User: What surface of the target does this nanobody cover? The target is an Ig-like C2-type domain of human interleukin-1 receptor accessory protein.

Target: PPVIHSPNDHVVYEKEPGEELLIPCTVYFSFLMDSRNEVWWTIDGKKPDDITIDVTINESISHSRTEDETRTQILSIKKVTSEDLKRSYVCHARSAKGEVAKAAKVK

Starting binder: QLQLVESGGGLVQAGGSMRLSCAASGSIIGVLMGWHRQAPGKQRELVAAIINMATLYDDSVKGRFTISRDNTKNTVYLQMNSLKVEDTAVYYCARADESNPSKRYWGQGTQVTVSS

In silico complex, binder last:
């Protein structure tokens, strides 16, 4: 199954309203041959396109000499609100070998 | 102690270009790095960020600014093209703490002034 390196379970993203929030969803995939490798964010259980928050998502894919793949999606909110700090931000990853998810701790 | 040293700022005319550099005292591989700016009387705002090959830009700079990195020199760059007077600010390099990414390490800042 994929391995989620970020967000980390031991980290809390502490922010004040008006500050930026940047959370990388960084996922390691051990096999490059699976075109179904996928990374995505949800916010309060919804995809970013389905919510009214001004959220930007950028993705990159990098490969190593060992045919492993790292995908990163950066979730960005330019100026967080008090409500944004209470939302659930979950990084998801899927491959042919399974699906995993990890929530970012934001307060 | 981690250090970030910005360079490359100065005075430039509108429409011009400038490249900022941020040299880190340690490895930047796998680290969320960024550039922020603070104009007089305004809050500091994110300009661009990079981790691995993922980049993110504020809408006001998309298509004009490019963030990049050189892992062998532990340096992050901000190429700024088509500069506008509103780009005038102190630009800060930022590095996320790997153990606590809510913490940021900041450089001292470099002034960019765009004249009309």
């Amino acid at each position: 199954p994929p391995v989620i390196h970020s967000p980390n379970d031991h980290v809390v993203y502490e922010k004040e309203p008006g500050e930026e929030l940047l959370i990388p969803c960084t996922v390691y995939f051990s096999f490059l041959m699976d075109s179904r490798n996928e990374v995505w964010w949800t916010i309060d259980g919804k995809k970013p396109d389905d919510i009214t928050i001004d959220v930007t998502i950028n993705e990159s894919i990098s490969h190593s000499r060992t045919e492993d793949e790292t995908r990163t999606q950066i979730l960005s909110i330019k100026k967080v609100t008090s409500e944004d700090l209470k939302r659930s931000y979950v990084c998801h990853a899927r491959s042919a070998k399974g699906e995993v998810a990890k929530a970012a701790k934001v307060k | 102690q981690l250090q970030l040293v910005e360079s490359g700022g100065g005075l430039v005319q509108a429409g011009g270009s400038m490249r900022l550099s941020c040299a880190a005292s340690g490895s930047i591989i796998g680290v969320l790095m960024g550039w922020h700016r603070q104009a007089p009387g305004k809050q500091r705002e994110l300009v661009a960020a990079i981790i691995n090959m993922a980049t993110l830009y504020d809408d006001s700079v998309k298509g004009r600014f490019t963030i990049s990195r050189d892992n062998t020199k532990n340096t992050v760059y901000l190429q700024m093209n088509s500069l506008k007077v509103e780009d005038t600010a102190v630009y800060y390099c930022a590095r996320a703490d790997e153990s606590n990414p809510s913490k940021r390490y900041w450089g001292q800042g470099t002034q960019v002034t765009v004249s009309s």

Reply: It covers a face of strands, including target L22, P24, N58, S60, T72 and I74, and the adjoining loop from V11 to E20. Numbering is sequential along each chain. All structures and binding effects here are inferred by computation, not observed.

The binder's CDR2 lies on the strands and its CDR3 meets the loop. From its framework, H36 hydrogen-bonds to target E20 and L46 rests on target L22.

User: In which direction does I51→Y in the binder move binding?

Reply: Downward: predicted binding deteriorates. In CDR2, I51 sits against target P24 and I74, a hydrophobic match. With tyrosine, no reliable pose emerges, so the larger ring may be hard to accommodate in this version of the loop. The starting design stays.

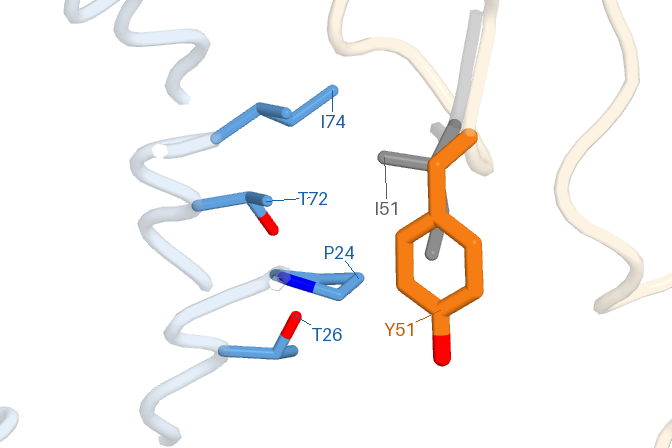
I51→Y, with the old side chain in gray, the new one in orange, and target P24, T26, T72 and I74 in blue. Each close-up shows one of several predicted models, with close polar atoms joined by dashes; some don't hold up in repeat predictions, and the text doesn't count them.

User: Is M53→E expected to enhance or reduce affinity?

Reply: It is expected to do neither. This CDR2 methionine only grazes target S60 and S62, and glutamate just brushes those two and I61. Neither side chain seems to contribute much, and the mutation is not kept.

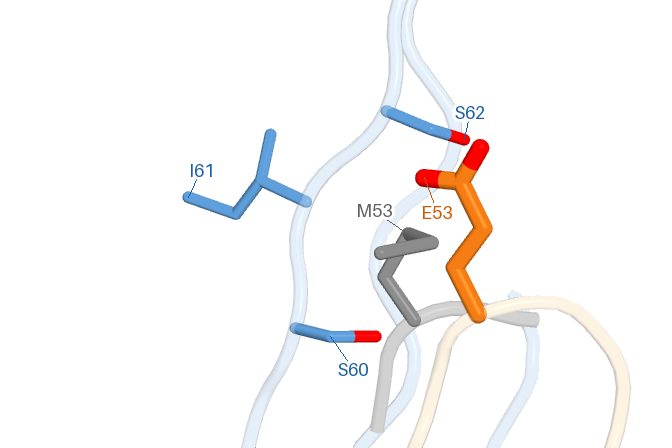
M53→E beside target S60, I61 and S62.

User: Would I51→Y/M53→E/A54→V be a step backward?

Reply: No, a predicted step forward. Binder Y51 now lies against target P24, T72 and I74, while E53 stays peripheral. Binder A54 touches target T72 and I74 and makes a backbone hydrogen bond to S60; valine gives up that bond but extends the packing to N58, E59 and S60. Elsewhere, binder S99 gains a backbone hydrogen bond with target V12, and binder L56 loses target T56 and S76.

This variant alone cannot assign credit to any one mutation. All three carry forward as the best design so far.

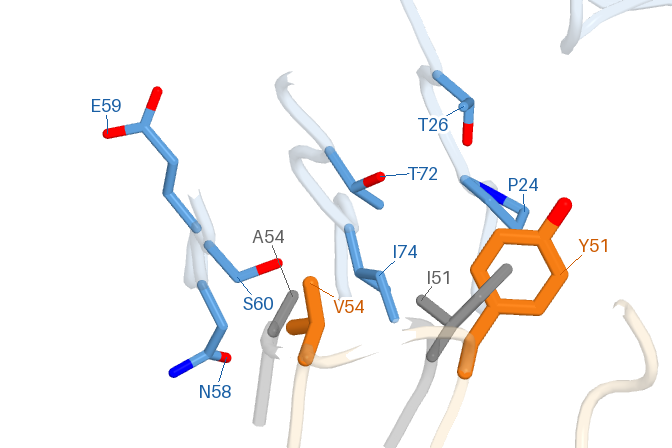
A54→V and I51→Y with target P24, T26, N58, E59, S60, T72 and I74.

User: What does reverting one of them, V54→A, do to affinity?

Reply: It reduces predicted affinity. Alanine still reaches target T72 and I74 but loses the packing against N58, E59 and S60. Binder Y51 also shifts off target T72 and I74, toward S6. Valine's branched side chain probably fills this spot and helps seat the tyrosine, so V54 stays.

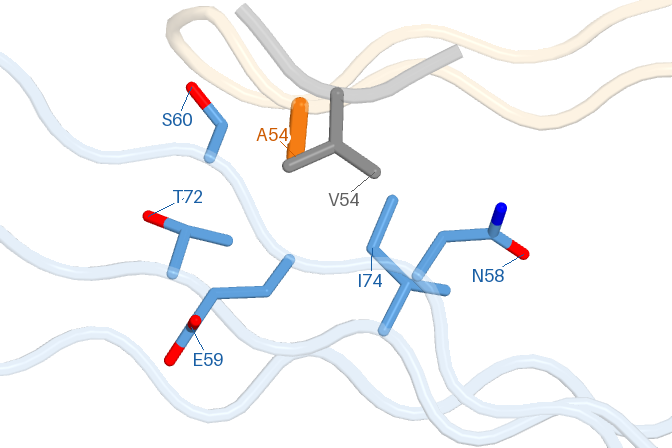
V54→A with target N58, E59, S60, T72 and I74.

User: How does the E98→V variant bind compared with the best design so far?

Reply: More weakly, as modelled. Either side chain at this CDR3 position merely skims target V11, so the local contacts don't explain it. Farther off, some contacts form, but hydrogen bonds from binder N52 to target T72 and from binder S99 to target V12 disappear. E98 is retained.

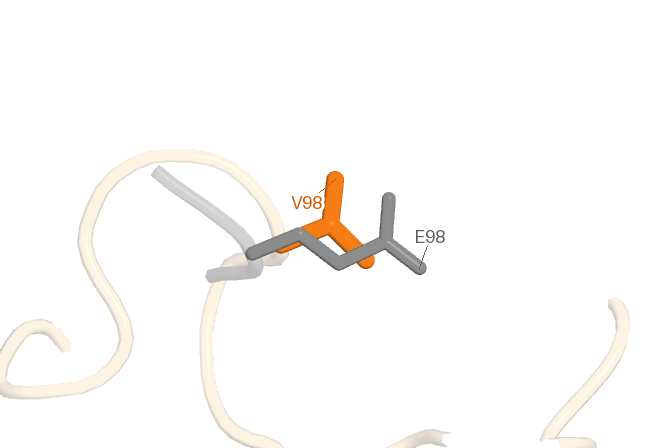
E98→V, with no target residue near enough to draw.

User: Which way does binding go with S102→Y?

Reply: Sharply downward in the prediction. In CDR3, S102 nestles against target E14 and K15 and hydrogen-bonds to the E14 backbone. The tyrosine variant cannot be placed with confidence. A bulky ring plausibly lacks room so close to the target's loop, and serine stays.

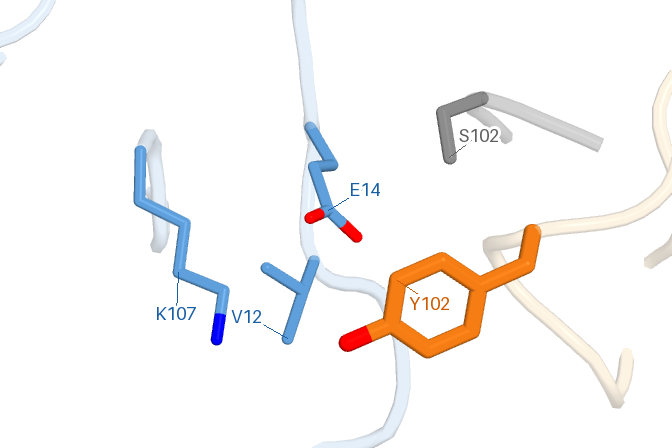
S102→Y, with the old binder overlaid on the new pose, near target V12, E14 and K107.

User: Should R104→Y be affinity-enhancing or affinity-reducing?

Reply: It is expected to be strongly enhancing. In CDR3, R104 forms a salt bridge with target E20 but also sits near the positive charge of target K15. Tyrosine hydrogen-bonds to E20 while carrying no charge, so relief of repulsion is a likely reason. Binder S102 also gains contact with target Y13, although binder S99 loses its bond to target V12. This becomes the best design so far.

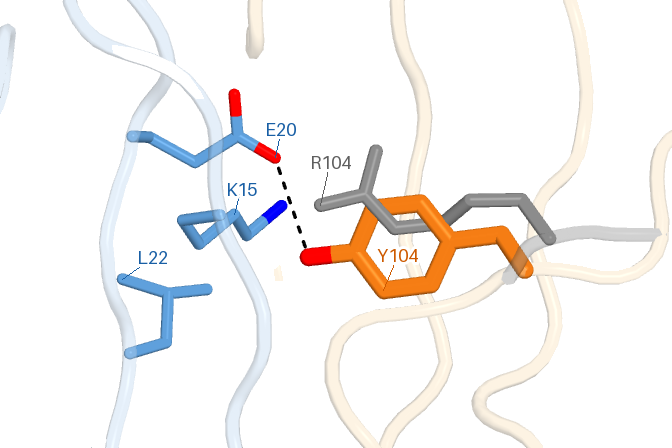
R104→Y with target K15, E20 and L22.

User: Would Y51→I/S102→Y/K103→R set the binder back?

Reply: Yes, predicted binding worsens greatly. Beforehand, binder Y51 covers target P24, T72 and I74, binder S102 fits against target Y13, E14 and K15, and its CDR3 neighbour K103 grazes target E14. Afterward there is no dependable pose to read. Tyrosine at 102 is the natural suspect, given its earlier result alone, but the effects are not separated here. None of the three is kept.

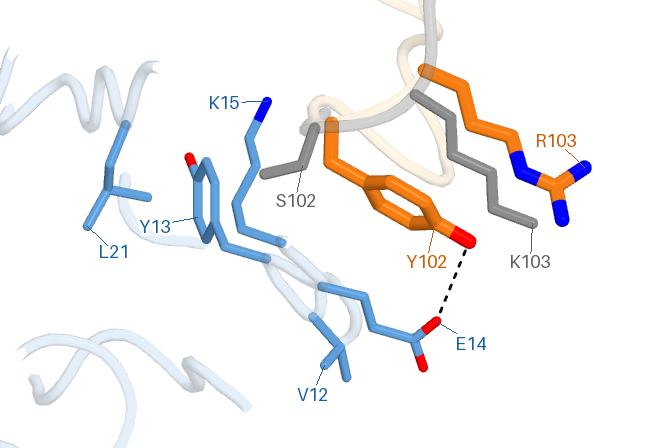
S102→Y and K103→R with target V12, Y13, E14, K15 and L21.

User: What does S102→G do to affinity?

Reply: It raises computed affinity. Glycine gives up serine's packing against target Y13, E14 and K15 but preserves the backbone hydrogen bond to K15. Its neighbours engage target E14: binder N100 hydrogen-bonds to both side chain and backbone, and binder K103 settles against it. Binder Y51 loses touch with target I74.

Having no side chain and more backbone freedom, glycine may let CDR3 follow the target's loop more closely. G102 joins the best design so far.

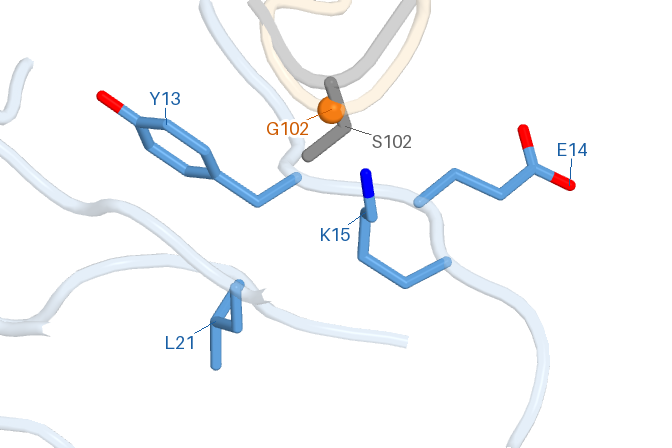
S102→G with target Y13, E14, K15 and L21.

User: How does Y51→I alone compare with that design?

Reply: It is predicted to bind more weakly. Both side chains touch target P24, but isoleucine meets I74 where tyrosine meets T72. Tyrosine's value therefore seems to depend on context: unfavourable in the starting design, it is preferred here, perhaps because binder V54 helps position it. Y51 stays.

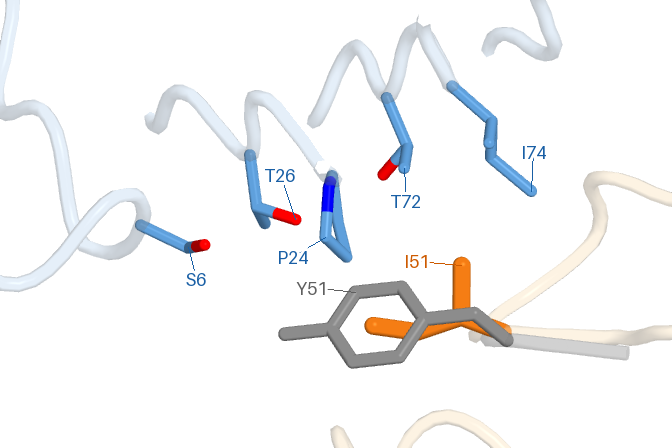
Y51→I with target S6, P24, T26, T72 and I74.

User: Does L56→Y shift binding up or down?

Reply: No real shift is predicted. This CDR2 leucine contacts target L22 and I74. Tyrosine keeps L22 and trades I74 for S76, while binder Y51 picks up target I74. It looks like an even exchange, and leucine remains.

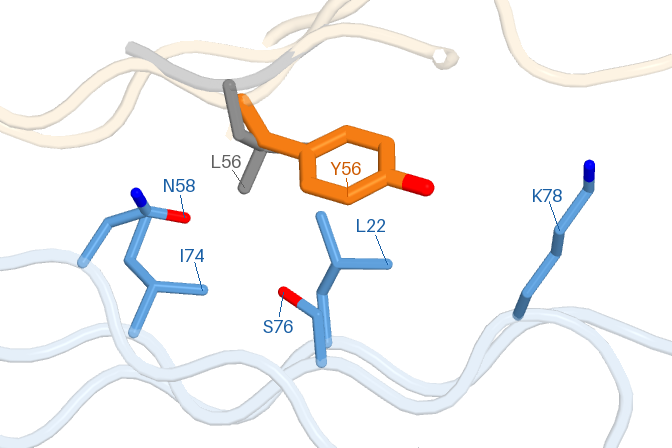
L56→Y with target L22, N58, I74, S76 and K78.

User: Is Y51→I/V54→A/K103→R expected to enhance affinity or reduce it?

Reply: It is expected to reduce it. Binder position 51 again swaps target T72 for I74, and alanine loses the packing against target N58, E59 and S60. Binder R103 gains a salt bridge with target E19 and a hydrogen bond to the E14 backbone, but brings positive charge near K15. Binder H36 and N52 also lose their hydrogen bonds to the target.

Both CDR2 reversions are unfavourable individually, so arginine's own effect is unresolved. The variant is set aside.

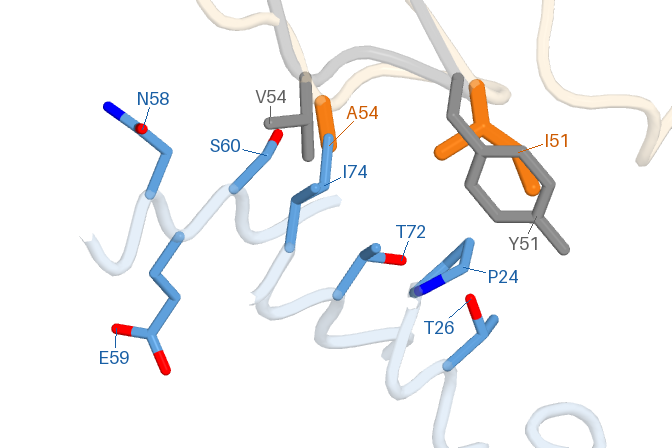
V54→A and Y51→I with target P24, T26, N58, E59, S60, T72 and I74.

User: Would E53→Q be a step backward?

Reply: No, the prediction is more like standing still. Glutamate hardly reaches target S60, whereas glutamine hydrogen-bonds to it. A bond at the interface's edge may gain little over bonding to water. E53 stays.

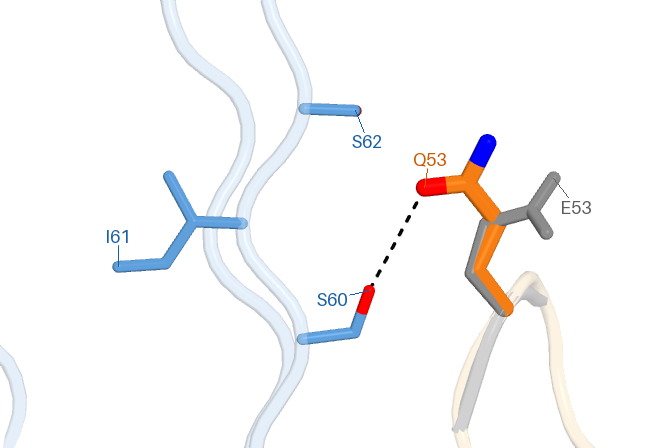
E53→Q with target S60, I61 and S62.

User: What does E98→V do to affinity in the current design?

Reply: It leaves predicted affinity about where it is. Both residues again only skim target V11, and binder N100 adds packing against target E14. This time the hydrogen bonds from binder N52 and S99 survive, which may be why the earlier penalty is absent. The mutation is not adopted.

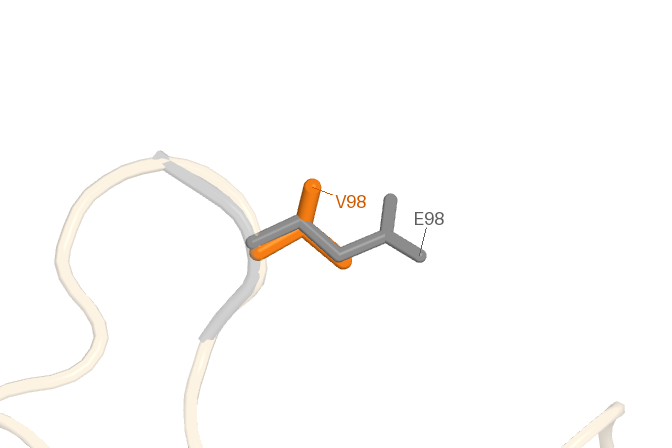
E98→V in this design, with no target residue close enough to show.

User: Which design is best overall, and what does this target want from a binder?

Reply: The best carries I51→Y/M53→E/A54→V/S102→G/R104→Y. It has a confidently modelled interface and is predicted to bind far better than the start.

Its sequence: QLQLVESGGGLVQAGGSMRLSCAASGSIIGVLMGWHRQAPGKQRELVAAIYNEVTLYDDSVKGRFTISRDNTKNTVYLQMNSLKVEDTAVYYCARADESNPGKYYWGQGTQVTVSS

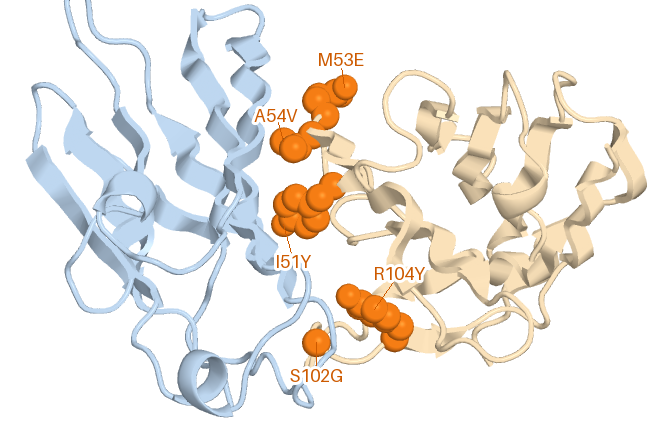
The whole final complex, with the target in pale blue, the binder in pale orange and side chains that differ from the start as orange spheres.

On the strands, the predictions favor binder Y51 together with V54: an aromatic ring over target P24 and T72, and a compact branched side chain against N58, E59, S60, T72 and I74. Binder L32, L46 and L56 surround target L22 with hydrophobic contacts, and binder D58 pairs with target K78.

Along the loop, they favor glycine at binder 102, with N100 bonding to target E14 and P101 resting on target V11 and Y13. At binder 104 they favor tyrosine, an uncharged hydrogen-bond donor that joins H36 in engaging target E20.

The substitutions tried at binder 53 and 56 make little difference, and valine at 98 offers no gain. The predictions argue against bulk at 102, alanine at 54 alongside Y51, and a positive charge at 104 next to target K15.